Interviewer: The target is a Sel1 repeat family protein from Leminorella, possibly just one domain.

Target: MFNVRILSASFLFLFSMHVWPQPLSMDVQLSQMSSQELSALARAGNAEAQYYLGRSAHIAGDNAVAKMWLEAAAKKNNVSAMLLLSDSAYSLTSKDKHRWYEKIAELGDAQGMLFNAMQYEEDGDYRQAYVWYVLTNRVLSEKLTLCKWDAPECYDPTHQGMMEKLSMRLNTEERKAAQVEADVLYRGIFNK

Starting 83-residue minibinder: MSENETIEERVERLEEELEEMFEEYKEELKYYSDEEKKDLINKVKRELLKKVFFFANENFLSEPQAVLLAKKFFNKMREVLEG

Structure prediction before any mutation:
Amino acid sequence: MFNVRILSASFLFLFSMHVWPQPLSMDVQLSQMSSQELSALARAGNAEAQYYLGRSAHIAGDNAVAKMWLEAAAKKNNVSAMLLLSDSAYSLTSKDKHRWYEKIAELGDAQGMLFNAMQYEEDGDYRQAYVWYVLTNRVLSEKLTLCKWDAPECYDPTHQGMMEKLSMRLNTEERKAAQVEADVLYRGIFNK
Amino acid sequence: MSENETIEERVERLEEELEEMFEEYKEELKYYSDEEKKDLINKVKRELLKKVFFFANENFLSEPQAVLLAKKFFNKMREVLEG
């Protein structure tokens, strides 16, 4: 019988193993700014400040202010802003969500690939869902393999079970075509 | 997001939220066929991933940190829902 306290302690331990002593991140630096300084930086076009203000407004439930800042940050390719705009609070259509996720994926960010795959699955487009899960699995496996001292824990295709389930909805020809399509997407994103 | 709350406290709150979600689905699973159970579990995996990655972005966690957190919660979900 598993103890919930033991599992919680394991989460905190593994989480802290990836925190290295570093100079303050931009996000921490932004959190330490006065409201006036932050607003001035955001109005000057700093995408990280724009995201920070948008996130803060989103958490506060001020969706109009949040949307304004998040869109500004997203126009400057801030991935967190693009992802947050896909939140149900902003009532995007499935088509609009796919456009944002594809933009994120084009930047090489696996979050866009994963969310696009999940959105296709929710849409019932199982062929496209499979394509994007294959792409996600490849990219995350490459990143997690580089974390070699954590190899078993870093190499965890958390979506692999979902991909296997989708493969049962596709025949062999469809799976083969999807593997080819995923390879084309990969090469286009990473210039290979 | 509260200025005085630690990241550990936020993770604990997320864990509690996810555990409640898993327990609710566990009760529903009793009435499902084996195929329906598989479909529901797959939906729960998607909801889990969305919550973890939104959490990670809100708390400035790295992509590897988000994946590790998702992995731990996948293991918990499996223990609760798949036995």

What is the site like?

Designer: It is largely helical, with hydrophobic side chains such as Leu83 and Phe115 and charged ones such as Glu122 and Lys165. Every structure and binding outcome here is computed, not measured.

Interviewer: Does changing the binder's phenylalanine 60 to isoleucine and glutamate 79 to methionine improve binding?

Designer: No, predicted binding declines sharply. Loop residue Phe60 originally rests against target Asp27 and Tyr52, while Glu79 in helix 3 has no stable partner. Losing the ring may matter, but the mutant cannot be placed reliably.

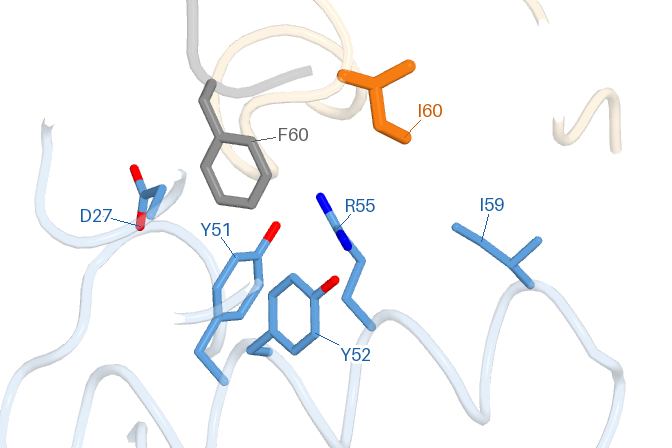
Phenylalanine 60 to isoleucine, overlaid on the earlier pose near Asp27 and Tyr52, with the old side chain gray, the new orange and target residues blue. Dashes in these pictures mark polar contacts in a single prediction; the text goes by what most predictions agree on, which may be fewer bonds.

Interviewer: Glutamate 8 to lysine, leucine 49 to isoleucine and phenylalanine 73 to tryptophan: gain, loss or wash?

Designer: A large predicted loss. In helix 2, Ile49 keeps leucine's contacts with target Leu114 and Met118 and adds Thr158. Positions 8 and 73 stay off the interface, so the contacts leave this unexplained.

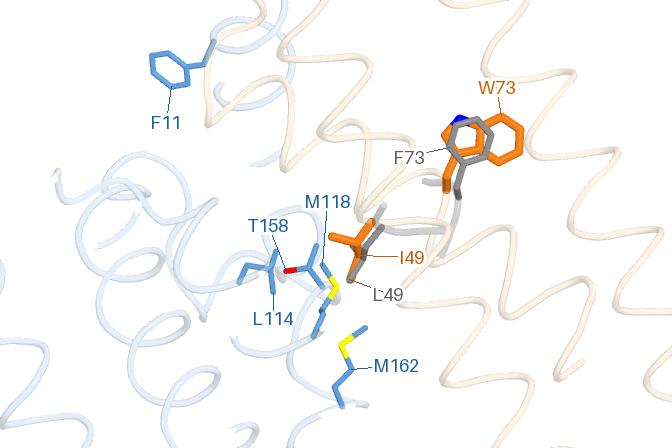
Leucine 49 to isoleucine and phenylalanine 73 to tryptophan, with target Leu114, Met118 and Thr158.

Interviewer: Is binding impaired by lysine 50 to tyrosine, phenylalanine 54 to histidine and lysine 72 to isoleucine?

Designer: Yes, severely, in the prediction. In helix 2, Tyr50 trades a salt bridge with target Glu122 for hydrogen bonds, and the more polar His54 loses target Leu84. Ile72 leaves target Phe11. Any of these could contribute.

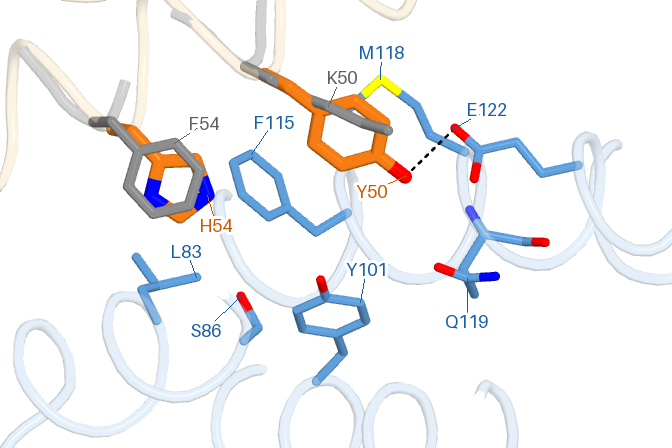
Lysine 50 to tyrosine and phenylalanine 54 to histidine, with target Leu83, Phe115 and Glu122.

Interviewer: Do lysine 38 to glutamate and leucine 61 to phenylalanine improve on the incumbent, still the starting design?

Designer: No, modelled binding falls steeply. Glu38 in helix 2 turns a contact with target Lys165 into a salt bridge, and loop position 61 stays unengaged. The pose moves, but the contacts offer no clear cause.

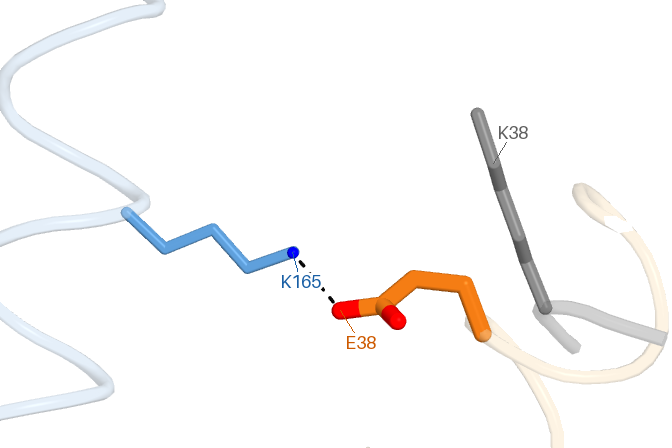
Lysine 38 to glutamate beside target Lys165, with the old binder overlaid on the new pose.

Interviewer: Phenylalanine 54 to leucine with asparagine 57 to isoleucine: gain, loss or wash?

Designer: A predicted gain, making this the incumbent. Leu54 keeps target Leu83 and Leu84, exchanging Phe115 for Asp87. Ile57 gives up hydrogen bonds to target Ser80 and Gln111 but reaches both leucines. Aliphatic side chains probably suit this greasy patch, though neither replacement can take sole credit.

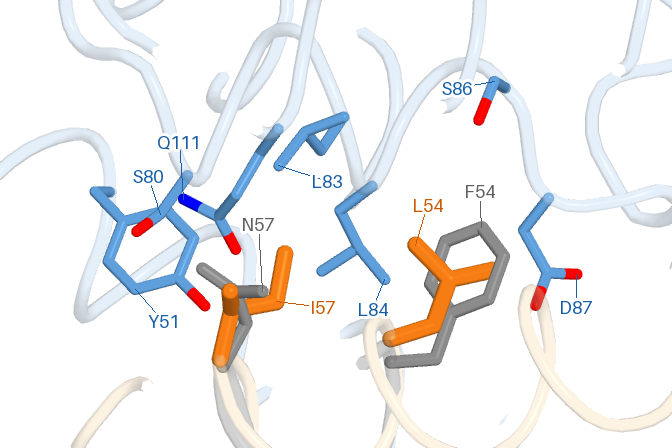
Asparagine 57 to isoleucine and phenylalanine 54 to leucine, with target Ser80, Leu83 and Leu84.

Interviewer: Is binding impaired by glutamate 58 to isoleucine and alanine 66 to lysine?

Designer: Not at all; it is predicted to strengthen, and both carry forward. Near the end of helix 2, Glu58 hydrogen-bonds to target His58 but sits near negatively charged Asp87. Isoleucine loses that bond and the likely repulsion, nestling against target Ile59 and Leu84. In helix 3, Lys66 reaches target Gln111 with a hydrogen bond alanine's side chain cannot make.

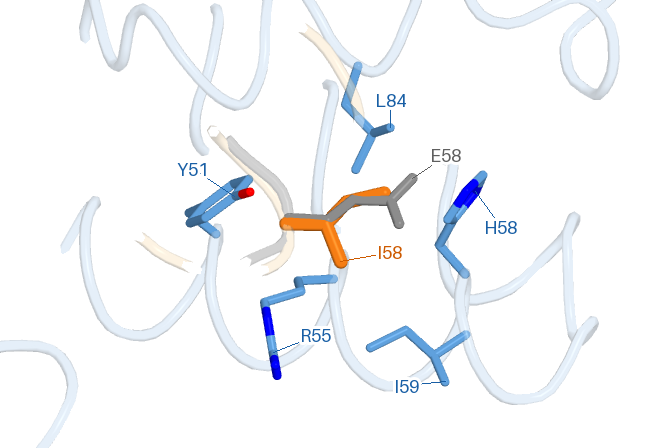
Glutamate 58 to isoleucine, with target His58, Ile59 and Leu84.

Interviewer: Do aspartate 39 to glutamate and glutamate 63 to valine improve on that?

Designer: No, computed binding is on a par, so the incumbent stays. In helix 2, Glu39 keeps a salt bridge to target Arg169 but drops the one to Lys165. Glu63 in helix 3 only grazes target Gln111, so valine probably forfeits little.

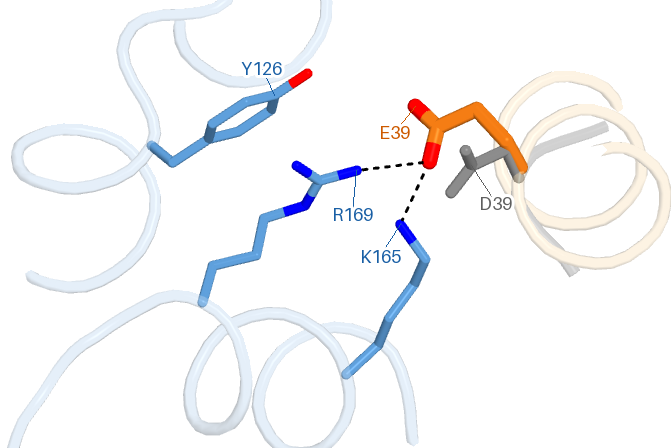
Aspartate 39 to glutamate, with target Lys165 and Arg169.

Interviewer: Arginine 10 to glutamate, aspartate 39 to serine and phenylalanine 53 to asparagine: gain, loss or wash?

Designer: A predicted loss. Glu10 in helix 1 removes a like-charge pairing with target Arg55, but Ser39 forfeits both salt bridges. In helix 2, Phe53 covers target Gln111, Leu114 and Phe115, whereas small, polar asparagine retains only Phe115. Those losses plausibly outweigh the relief.

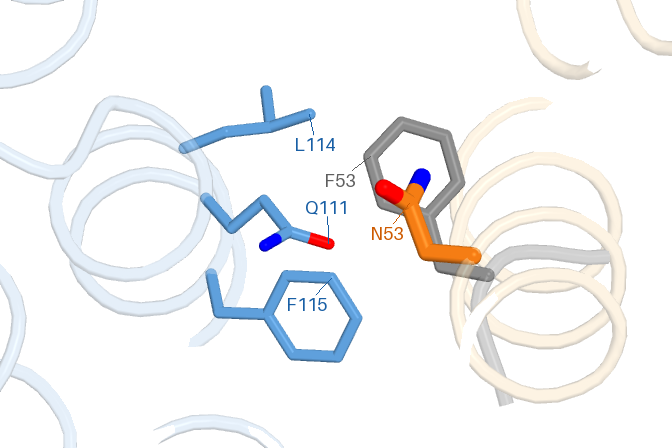
Phenylalanine 53 to asparagine, with target Gln111, Leu114 and Phe115.

Interviewer: Is binding impaired by arginine 46 to tyrosine, glutamate 47 to isoleucine and isoleucine 57 to histidine?

Designer: Yes, heavily, by prediction, and no dependable pose emerges. All lie in helix 2, where Glu47 has no lasting partner. Tyrosine cannot reproduce Arg46's salt bridge to target Glu121, and histidine may fit the target's leucine patch poorly.

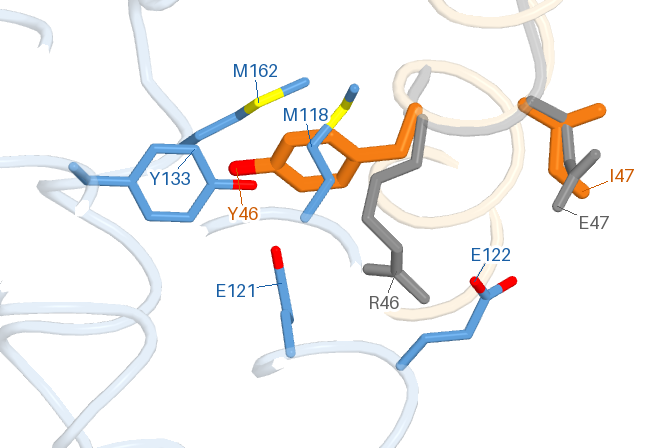
Arginine 46 to tyrosine and glutamate 47 to isoleucine, overlaid on the earlier pose near target Glu121 and Glu122.

Interviewer: Do lysine 38 to tyrosine and arginine 46 to lysine beat the incumbent?

Designer: No, predicted binding declines. Tyr38 leans on target Lys165, previously just brushed, and Lys46 preserves the bridge to target Glu121. However, the binder shifts and its Leu54 loses target Leu84, so keeping the charge may not be enough.

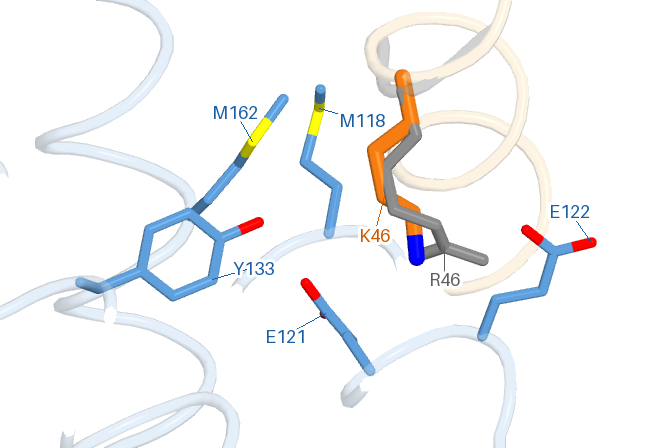
Arginine 46 to lysine, with target Met118, Glu121 and Met162.

Interviewer: Asparagine 42 to histidine, isoleucine 58 to methionine and glutamate 63 to aspartate: gain, loss or wash?

Designer: A large modelled loss. In helix 2, His42 keeps target Lys165 and adds a hydrogen bond to Glu121, while Asp63 makes no stable contact. Met58 loses target Ile59 and the backbone hydrogen bond to Arg55, and the binder's Phe60 leaves target Tyr52. That end of the interface appears to loosen.

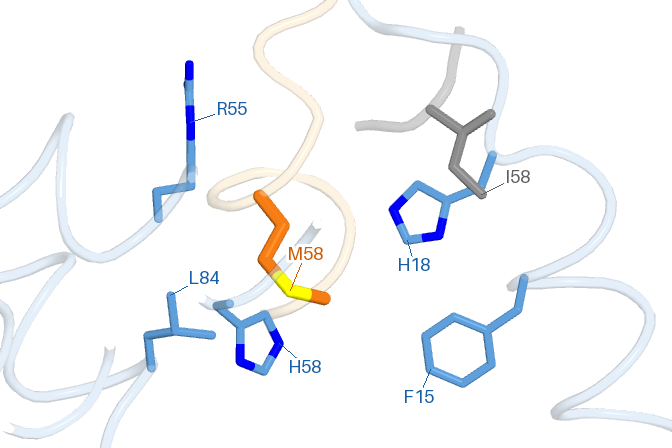
Isoleucine 58 to methionine near target Arg55 and Leu84, with the old binder overlaid on the new pose.

Interviewer: Is binding impaired by arginine 46 to tyrosine, phenylalanine 53 to tyrosine and isoleucine 57 to phenylalanine?

Designer: Yes, expected binding drops sharply, with no trustworthy pose. Position 46 again loses its charge, Tyr53 adds a hydroxyl to a largely hydrophobic contact, and Phe57 may crowd the target's leucines. Their effects cannot be separated.

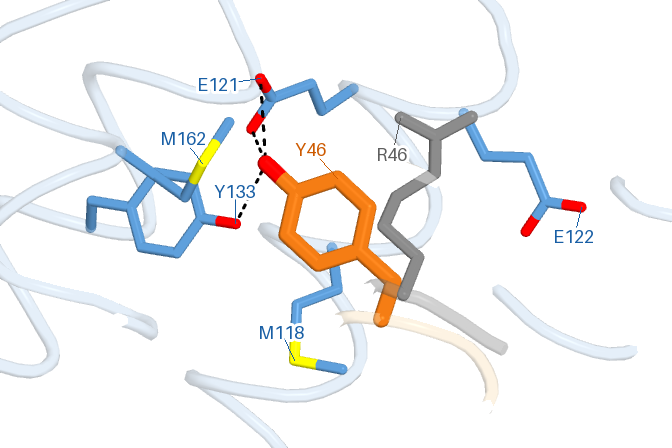
Arginine 46 to tyrosine, with target Met118, Glu121 and Glu122.

Interviewer: Does combining aspartate 39 to glutamate, glutamate 63 to valine and alanine 70 to isoleucine improve binding?

Designer: No, it is predicted to be level, and the incumbent stands. Glu39 again bridges only to target Arg169, and Val63 has no partner. Ile70 in helix 3 merely skims target Thr158, apparently adding little over alanine.

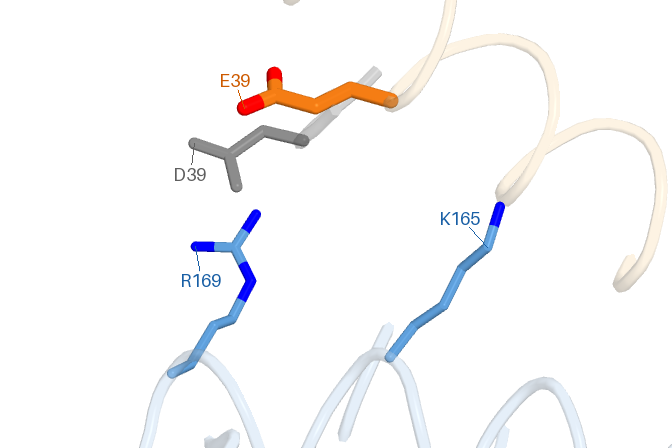
Aspartate 39 to glutamate, with target Lys165 and Arg169.

Interviewer: Asparagine 59 to phenylalanine with glutamate 63 to valine: gain, loss or wash?

Designer: A computed wash, so neither is kept. Phe59, ending helix 2, gains a hydrophobic contact with target Ile59 to no evident benefit, and Val63 again sits free.

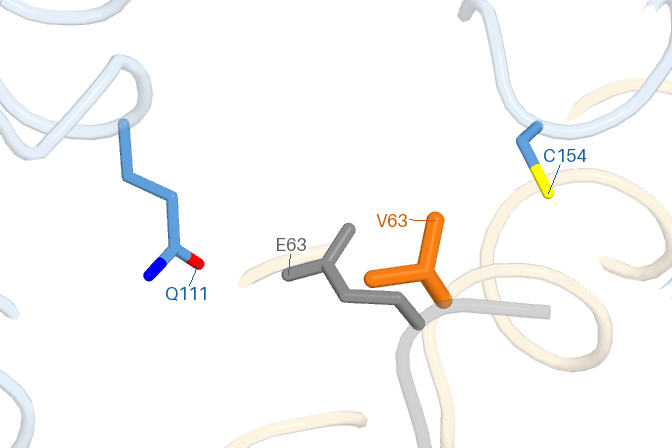
Glutamate 63 to valine, with target Gln111 and Cys154.

Interviewer: Is binding impaired by lysine 38 to glutamate, phenylalanine 73 to glutamine and phenylalanine 74 to glutamate?

Designer: Not at all; predicted binding is enhanced, and all are kept. Glu38 forms a salt bridge with target Lys165. In helix 3, position 73 stays unengaged, while Glu74 trades contact with target Thr158 for packing and a hydrogen bond with Tyr155. The binder's Lys45 also gains hydrogen bonds to the backbone of target Pro157 and His159. Glu38 appeared in a losing mutant too, so its bridge alone guarantees nothing.

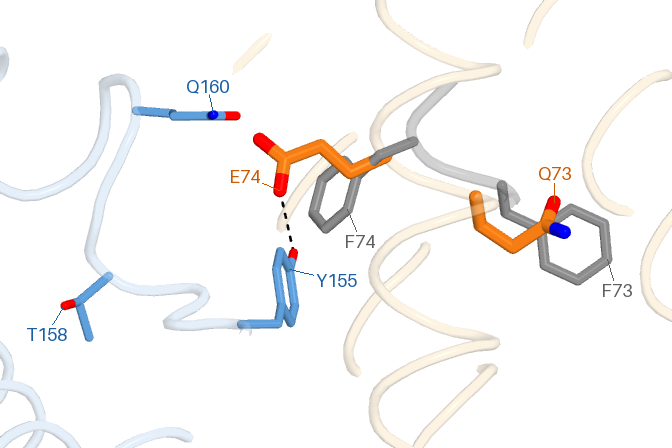
Phenylalanine 74 to glutamate and phenylalanine 73 to glutamine, with target Tyr155 and Thr158.

Interviewer: Which design is best overall?

Designer: That mutant, predicted to bind far better than the start, with a confidently modelled interface: MSENETIEERVERLEEELEEMFEEYKEELKYYSDEEKEDLINKVKRELLKKVFLFAIINFLSEPQKVLLAKKQENKMREVLEG

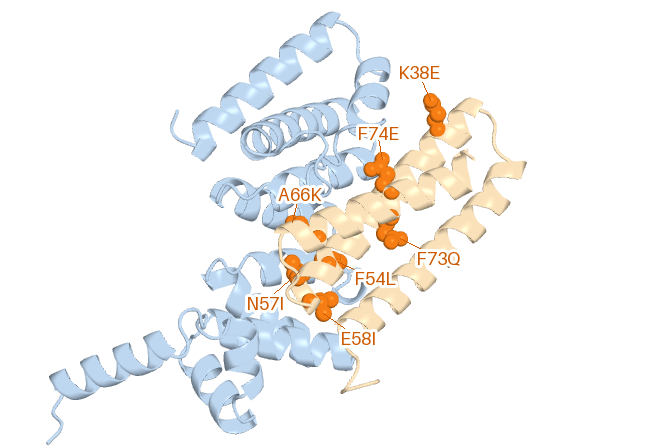
The final complex, with the target pale blue, the binder pale orange and side chains that differ from the start as orange spheres.

Interviewer: What does this target want from a binder?

Designer: Replacements came in groups, so individual preferences are inferred. The predictions favor a hydrophobic stretch on helix 2: Phe53 against target Leu114 and Phe115, and aliphatic Leu54, Ile57 and Ile58 around target Leu83 and Leu84. Phe60 follows, beside target Tyr52.

They also favor complementary charges: Arg46 and Lys50 facing target Glu121 and Glu122, and acids at 38 and 39 facing target Lys165 and Arg169. Helix 3 contributes hydrogen bonds, from Lys66 to target Gln111 and Glu74 to target Tyr155. Position 63 tolerates valine.

They argue against polar replacements at 53 and 54, rings at 57, and giving up Arg46, Ile58 or Phe60.